User: One lysine on a target loop sits among side chains from both antibody chains. What surrounds it? The target is a cupredoxin domain-containing protein from a Bdellovibrionales bacterium.

Target sequence: MKTLALFLSMIGLSSFAHAGQTHNVEVTQKGFEPSRIEVKAGEEVTLNITRKVKVTCAKKVTVPSEKIEKDLPLNKVVSVTFTPSKKGEIKFGCAMKQMLGGVIVVN

Starting Fv: VH: QVQLLESGAVLARPGTSVKISCKASGFTFTSYSFHWVKQRPGQGLEWIGGNYLVIGKTMYDPKFQGRVTITADTSTSTVFMELSSLRSEDTAVYYCARLNGILQYYWGQGTLVTVSS VL: DIQMTQSPSSLSASVGDRVTITCKASQDIDDKLSWYQQKPEKAPKSLIYYADNLADGVPSRFSGSGSGTDYTLTISSLQPEDFATYYCLQDLKESSTFGGGTKVEIK

Co-folded model of the target and the binder:
């Protein structure tokens, strides 16, 4: 009884704690999905990005403020990792003037 | 190592055409857009147009539309600009530039085109 | 068509002075503005990208600020090698527009 309650508490705490924030993102014909991602300042963020469409400007993903540019091969997961230090918004998007993109909201 | 190598200086007569080139190396050619910029002696920079290879689109400033053709050859990683019906005011340095995904341009060395009778 | 108004067109300043150059866009350009330095008979050199990001190898005395329609390049302590012409460039969409330029002369 008490051991089961402790296990449920640990599961509950894991559900509330986002240590090492990881977000899955897909590039579709609509763009990046999701295009709005909420994170906490001071914690490492990993975006796991998979391009699902052949024809798109998003054959690369960019995060200009982090000086990140990475290729997005079709149907391959690519990880983008950084630690935001300030609250606010971090823009991400494709290499073509971020015509497809999104925002990382840092709380 | 990113490199944009433009073709050599051109001396041309009014009413003729010129085609200049920009050979790219050190990056995936089709991942970026390429732009041409005009600068007359002692004057500012003017954007002529850009080629967006990934989406198959070419754009021109209205001032140059009808006289300029921007093309690319992906097999040689080369961008071209052809300017027709040359006038004396077309005497300028023409820069090619690659725009990367963070809105930063990398510039070629420039090509001097001189139009004189 | 997006118009860019850059001011002043020229200025003279002494070594150590703080220099401020402004660009105003005819519409909101979503921070898609860059700053370039050009010395005589040379290709332009990137200083600031995406409104306020310092390009690699550029001294920290250079900074960019602004948003929406109003953008500023600041040189906190002018050095002799900063004698040059400075340009802003907007890249909101497929078309791009340079500001008219600012010639900075060292007294």
């Amino acid at each position: 009884m008490k051991t089961l309650a402790l296990f449920l508490s640990m599961i509950g705490l894991s559900s509330f704690a986002h240590a090492g924030q990881t977000h899955n993102v897909e590039v579709t014909q609509k763009g990046f999905e999701p295009s709005r991602i909420e994170v906490k300042a001071g914690e490492e963020v990993t975006l796991n990005i998979t391009r699902k469409v052949k024809v798109t400007c998003a054959k690369k993903v960019t995060v200009p403020s982090e000086k990140i540019e990475k290729d997005l091969p079709l149907n391959k997961v690519v990880s983008v990792t950084f630690t935001p230090s300030k609250k606010g918004e971090i823009k991400f998007g494709c290499a073509m003037k971020q015509m497809l993109g999104g925002v990382i909201v840092v709380n | 190592q990113v490199q944009l190598l433009e073709s050599g200086a051109v001396l041309a007569r009014p009413g003729t055409s010129v085609k200049i080139s920009c050979k790219a190396s050190g990056f995936t050619f089709t991942s970026y857009s390429f732009h041409w910029v005009k600068q007359r002696p002692g004057q500012g920079l003017e954007w002529i147009g850009g080629n967006y290879l990934v989406i198959g689109k070419t754009m021109y400033d209205p001032k140059f539309q009808g006289r300029v053709t921007i093309t690319a050859d992906t097999s040689t990683s080369t961008v071209f600009m052809e300017l027709s019906s040359l006038r004396s005011e077309d005497t300028a340095v023409y820069y090619c530039a690659r725009l990367n995904g963070i809105l930063q341009y990398y510039w070629g060395q420039g090509t001097l085109v001189t139009v004189s009778s | 068509d997006i118009q860019m108004t850059q001011s002043p067109s020229s200025l003279s300043a002494s070594v150590g002075d703080r220099v401020t150059i402004t660009c105003k866009a005819s519409q909101d350009i979503d921070d898609k503005l860059s700053w370039y330095q050009q010395k005589p008979e040379k290709a332009p050199k990137s200083l600031i990208y995406y409104a306020d990001n310092l390009a690699d190898g550029v001294p920290s005395r250079f900074s960019g600020s602004g948003s929406g329609t109003d953008y500023t390049l600041t040189i906190s302590s002018l050095q002799p090698e900063d004698f040059a012409t400075y340009y802003c460039l907007q890249d909101l969409k497929e078309s791009s527009t340079f500001g008219g330029g600012t010639k900075v002369e060292i007294k």

Model: That is K97. VL D91 forms a salt bridge with it, VH Y52 and VL S96 hydrogen-bond to it, and VH L99 and L103 rest against it. Numbering is sequential along each chain, and residues without a VH or VL label are the target's. Every structure and outcome here is computed, not measured.

User: What happens to binding with VH S33→T + I102→V + L103→R?

Model: It likely drops sharply. Originally, VH S33 grazes M96, VH I102 meets P64 and VH L103 meets K97. The candidate has no reliable pose. Arginine may repel K97, but no edit is isolated.

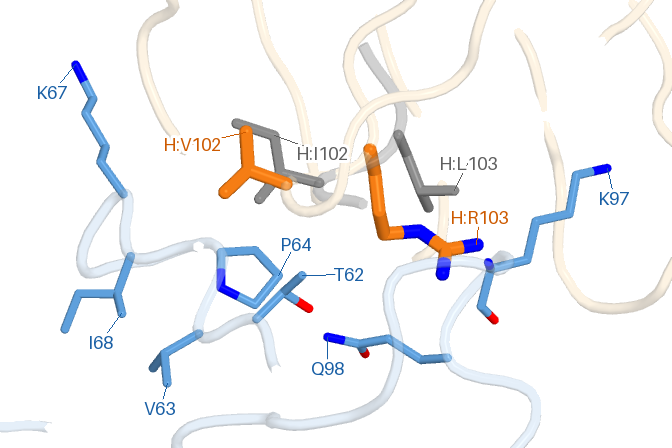
VH I102→V + L103→R near P64 and K97, with old side chains gray, new ones orange and target residues blue. These views use one predicted model apiece and draw its polar contacts as dashes; a bond that most other predictions lack is treated as absent in the text.

User: True or false: VL K32→Q favors binding over the current lead.

Model: False; predicted binding falls. This CDR-L1 lysine hydrogen-bonds to the K97 backbone. Glutamine may be too short, though the complex is too uncertain to tell.

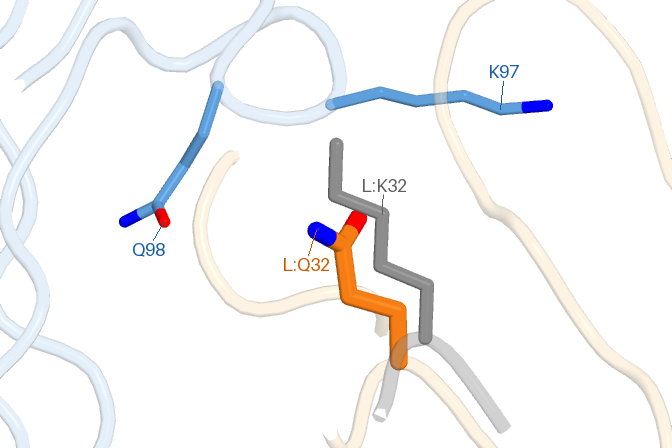
VL K32→Q near K97 and Q98.

User: How does VH S31→I stack up?

Model: Behind the current lead, by prediction. The small CDR-H1 serine lies against K60. Isoleucine yields no dependable pose, perhaps because a bulkier, greasy side chain fits poorly there.

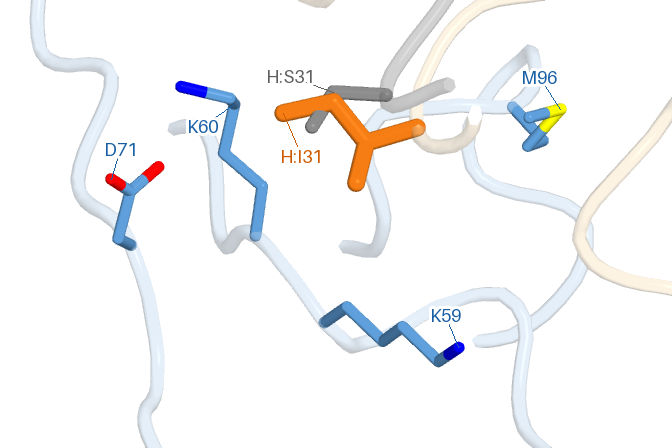
VH S31→I near K59 and K60.

User: What does VL D91→Y do?

Model: It likely weakens binding, and the pose becomes uncertain. Neutral tyrosine cannot replace this CDR-L3 aspartate's salt bridge to K97, a plausible cause.

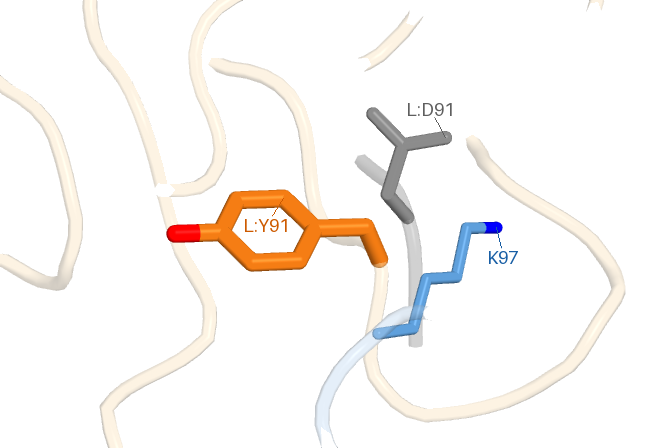
VL D91→Y beside K97.

User: True or false: VH Y52→F + L103→K + VL Y49→L helps.

Model: False; modelled binding is far worse, with no trustworthy pose. The edits remove the hydroxyl bonding to K97, put a positive charge beside that lysine, and replace a framework tyrosine touching P64 and K67. Any could contribute.

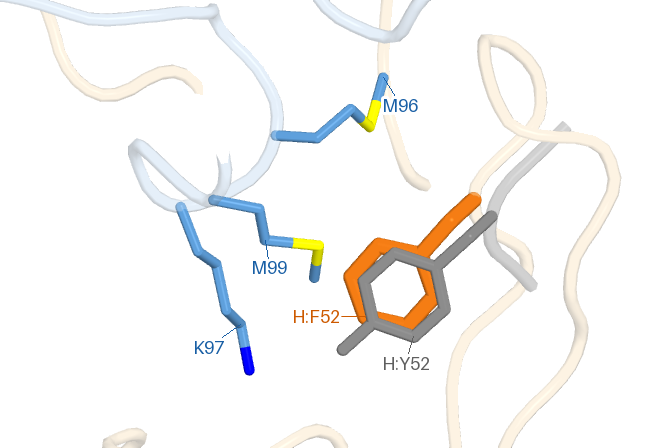
VH Y52→F near M96, K97 and M99, overlaid on the earlier pose.

User: Where does VH Y52→G + VL D30→F + N53→D land?

Model: Far behind, in the prediction. VH Y52 loses the ring lying against K97, and VL D30 the charge pairing with K91; VL N53 only skims P64 and S65 beforehand. No clear pose emerges to apportion blame.

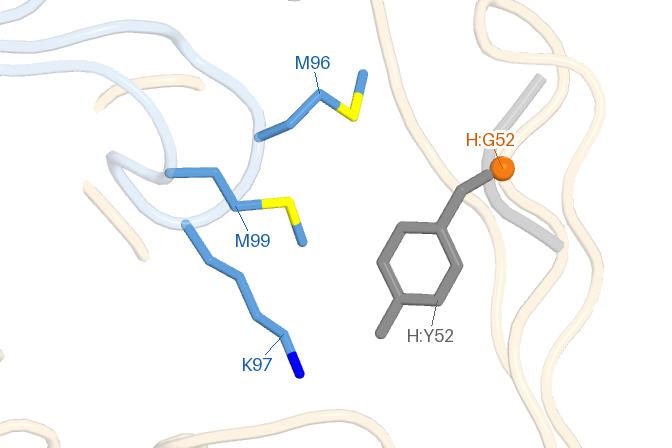
VH Y52→G near M96, K97 and M99, overlaid on the earlier pose.

User: What happens with VH I102→L + VL D30→W + Y50→F?

Model: Binding likely rises, and this becomes the current lead. VH L102 retains the P64 contact. VL W30 gives up the K91 salt bridge but keeps the backbone hydrogen bond. VL F50 still touches P64 and Q98, losing its K91 contact and Q98 hydrogen bond. These contacts don't explain the gain.

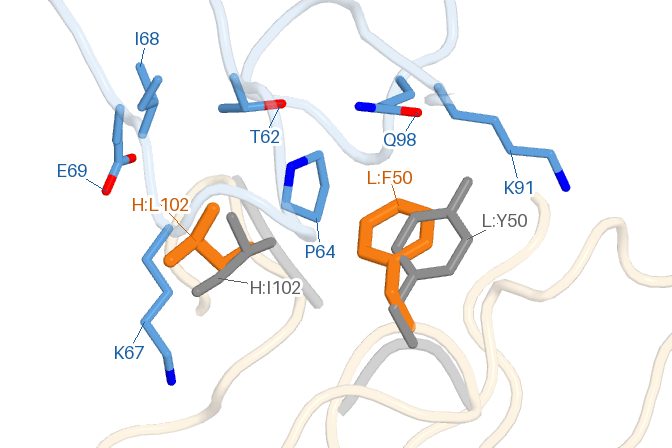
VL Y50→F + VH I102→L near P64, K91 and Q98.

User: True or false: VH Y32→W + VL A55→Q + S95→T improves on that.

Model: False; predicted binding is about unchanged, so the lead stands. VH W32 presses on K60 and E69, which tyrosine only brushes. VL Q55 stays out of steady contact, and VL T95 still grazes K97. Losses elsewhere, including VL Y49 against P64, may offset the fuller packing.

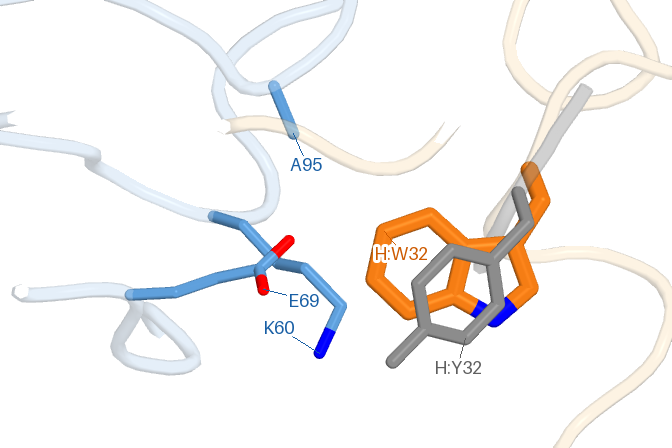
VH Y32→W near K60, E69 and A95.

User: How does VH G101→E + L102→H + VL W30→D compare?

Model: It is predicted to trail badly. In CDR-H3, the VH G101 backbone bonds to T62 and E69. Glutamate keeps only the T62 bond and brings like charge near E69, probably a penalty. VH H102 nearly loses P64, and the pose shifts, although VL D30 regains its K91 salt bridge.

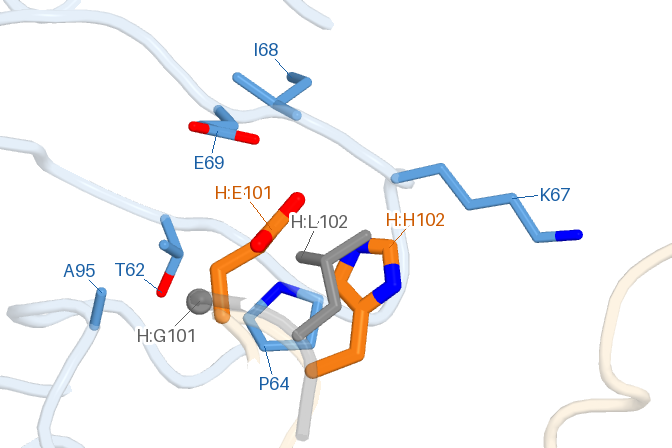
VH G101→E + L102→H near T62, P64 and E69.

User: What does VH L99→Q do?

Model: Binding likely declines. Leucine lies against K97, whereas glutamine hardly reaches it, and backbone bonds from VH G101 to T62 and VL E94 to K97 vanish. Lysine's hydrocarbon stem seems to prefer a nonpolar neighbor here.

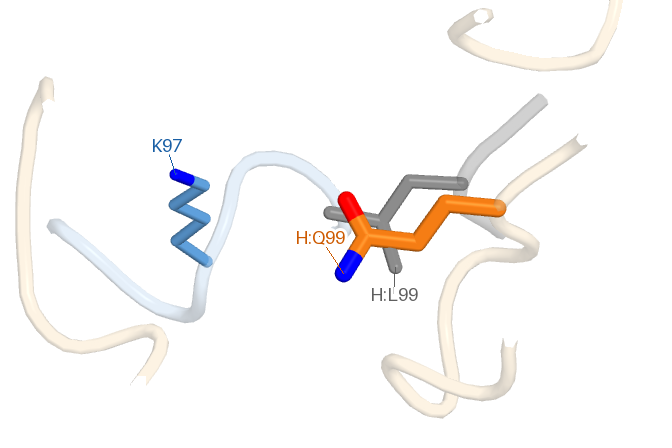
VH L99→Q beside K97.

User: True or false: VH L103→Y favors binding.

Model: True, as modelled, making it the current lead. Leucine touches K97; tyrosine spans K97 and P64, plausibly filling the space better. VH T30 gains a hydrogen bond to K59. The VL D31 salt bridge to K91 and VL K32 bond to K97 disappear, so neither looks essential.

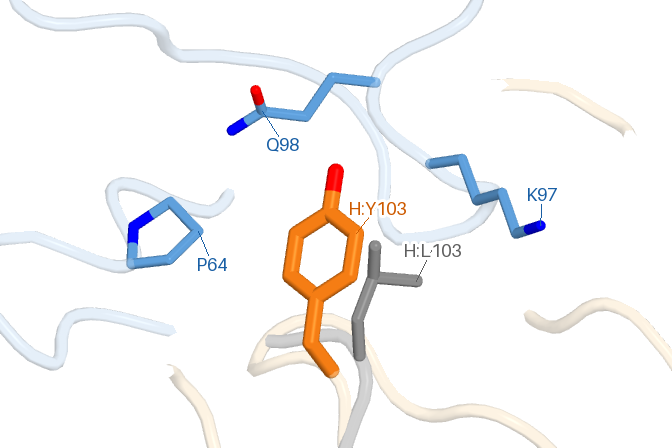
VH L103→Y near P64, K97 and Q98.

User: How does VH H35→Y + V54→L + Y103→S fare?

Model: Behind, by prediction. VH Y35 turns a glancing K97 contact into a hydrogen bond, and VH L54 trades T56 and M96 for K59 and A95, keeping C57. VH S103 leaves P64 and scarcely meets K97. Losing the ring may matter, but it is not isolated.

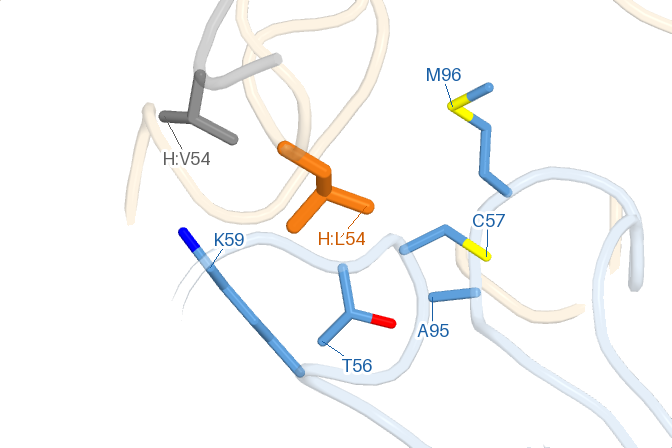
VH V54→L near C57, K59 and M96, with the old binder overlaid on the new pose.

User: What happens with VH T30→P + G101→P + Y105→V?

Model: Binding likely plunges, and no reliable pose remains. Proline lacks both the hydroxyl of VH T30, which bonds to K59, and the backbone flexibility and NH of VH G101, which bonds to E69. VH Y105 only brushes K97, so the prolines are likelier culprits.

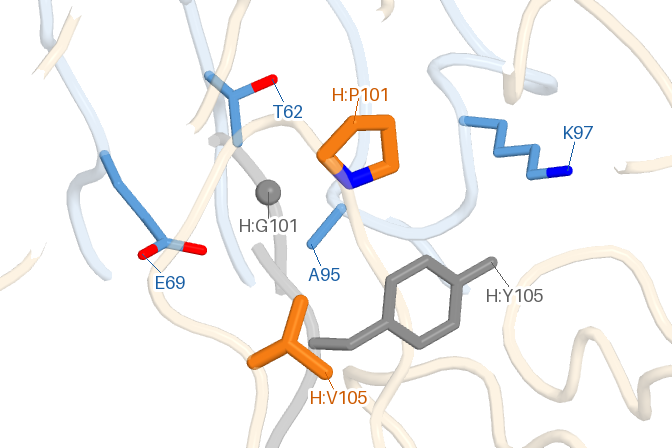
VH G101→P + Y105→V near T62, E69 and K97, overlaid on the earlier pose.

User: True or false: VH S31→M helps.

Model: False; computed binding weakens. Methionine reaches K59 as well as K60, but VH T30 loses its K59 bond, and VH Y32 leaves K60 and A95. Together with isoleucine, this suggests that bulk here unsettles the loop.

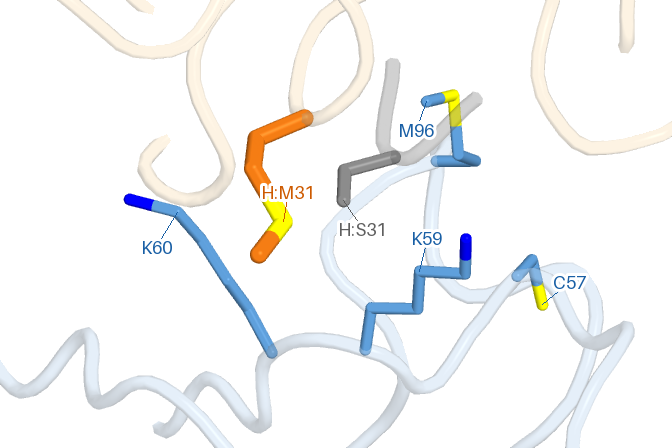
VH S31→M near K59 and K60.

User: How does VL N53→K stack up?

Model: Ahead in the prediction, so it becomes the current lead. This CDR-L2 asparagine hydrogen-bonds to K67. Lysine still touches K67 but also lies along S65 and bonds to its backbone. That reach apparently outweighs the nearby like charge.

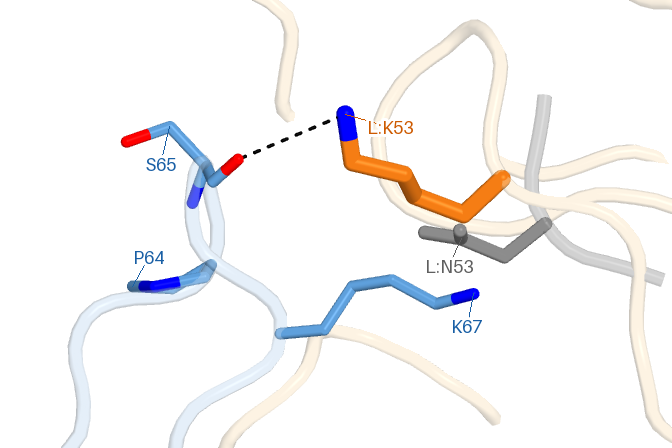
VL N53→K near S65 and K67.

User: What does VL D91→K do?

Model: Binding likely falls steeply, with no credible pose. The salt-bridge partner of K97 becomes a like charge. Alongside the tyrosine result, this argues for an acid here.

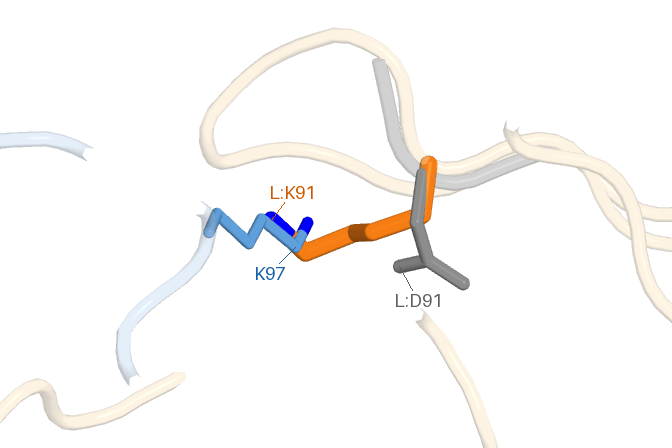
VL D91→K beside K97, overlaid on the earlier pose.

User: True or false: VH Y103→W favors binding.

Model: False; it is predicted to be much worse. Tryptophan keeps P64 and K97 and adds Q98, but lacks the hydrogen bond tyrosine makes to the K97 backbone in the current lead. That loss, or excess bulk, may be responsible.

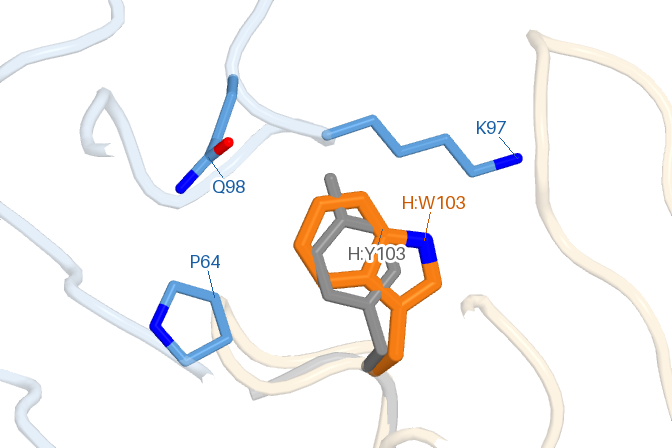
VH Y103→W near P64, K97 and Q98.

User: Which design is best overall?

Model: The one carrying VH I102→L + L103→Y + VL D30→W + Y50→F + N53→K. Its modelled interface is confident, and its predicted binding is far better than the starting design's.

Final Fv: VH: QVQLLESGAVLARPGTSVKISCKASGFTFTSYSFHWVKQRPGQGLEWIGGNYLVIGKTMYDPKFQGRVTITADTSTSTVFMELSSLRSEDTAVYYCARLNGLYQYYWGQGTLVTVSS VL: DIQMTQSPSSLSASVGDRVTITCKASQDIWDKLSWYQQKPEKAPKSLIYFADKLADGVPSRFSGSGSGTDYTLTISSLQPEDFATYYCLQDLKESSTFGGGTKVEIK

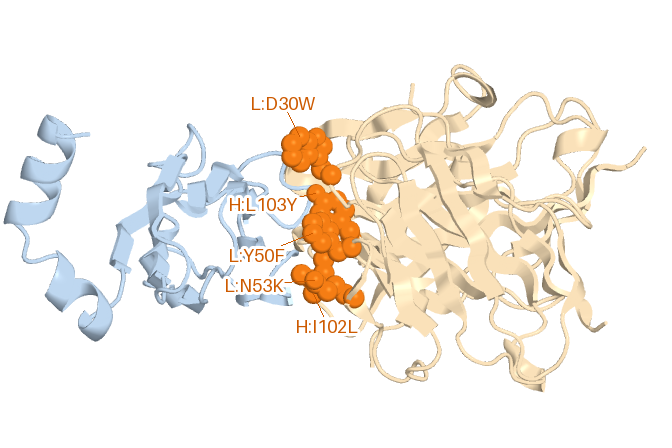
The final complex, with the target pale blue, the binder pale orange and changed side chains as orange spheres.

User: What does this target want from a binder?

Model: The predictions favor enclosing K97 with an acid at VL 91, a nonpolar leucine at VH 99, and a tyrosine at VH 103 that also covers P64. VH Y52 and VL S96 add hydrogen bonds, though neither is tested alone.

Around that core, they favor a small residue at VH 31 and a lysine at VL 53 reaching S65. The best design also keeps VH G101, its backbone bonded to T62 and E69, and has hydrophobic VH L102 and VL F50 against P64; the evidence for these comes only from combined edits.

They disfavor losing the acid beside K97, glutamine at VH 99, bulky hydrophobes at VH 31 and tryptophan at VH 103. Less certainly, they discourage positive charge at VH 103 and glutamate or proline at VH 101.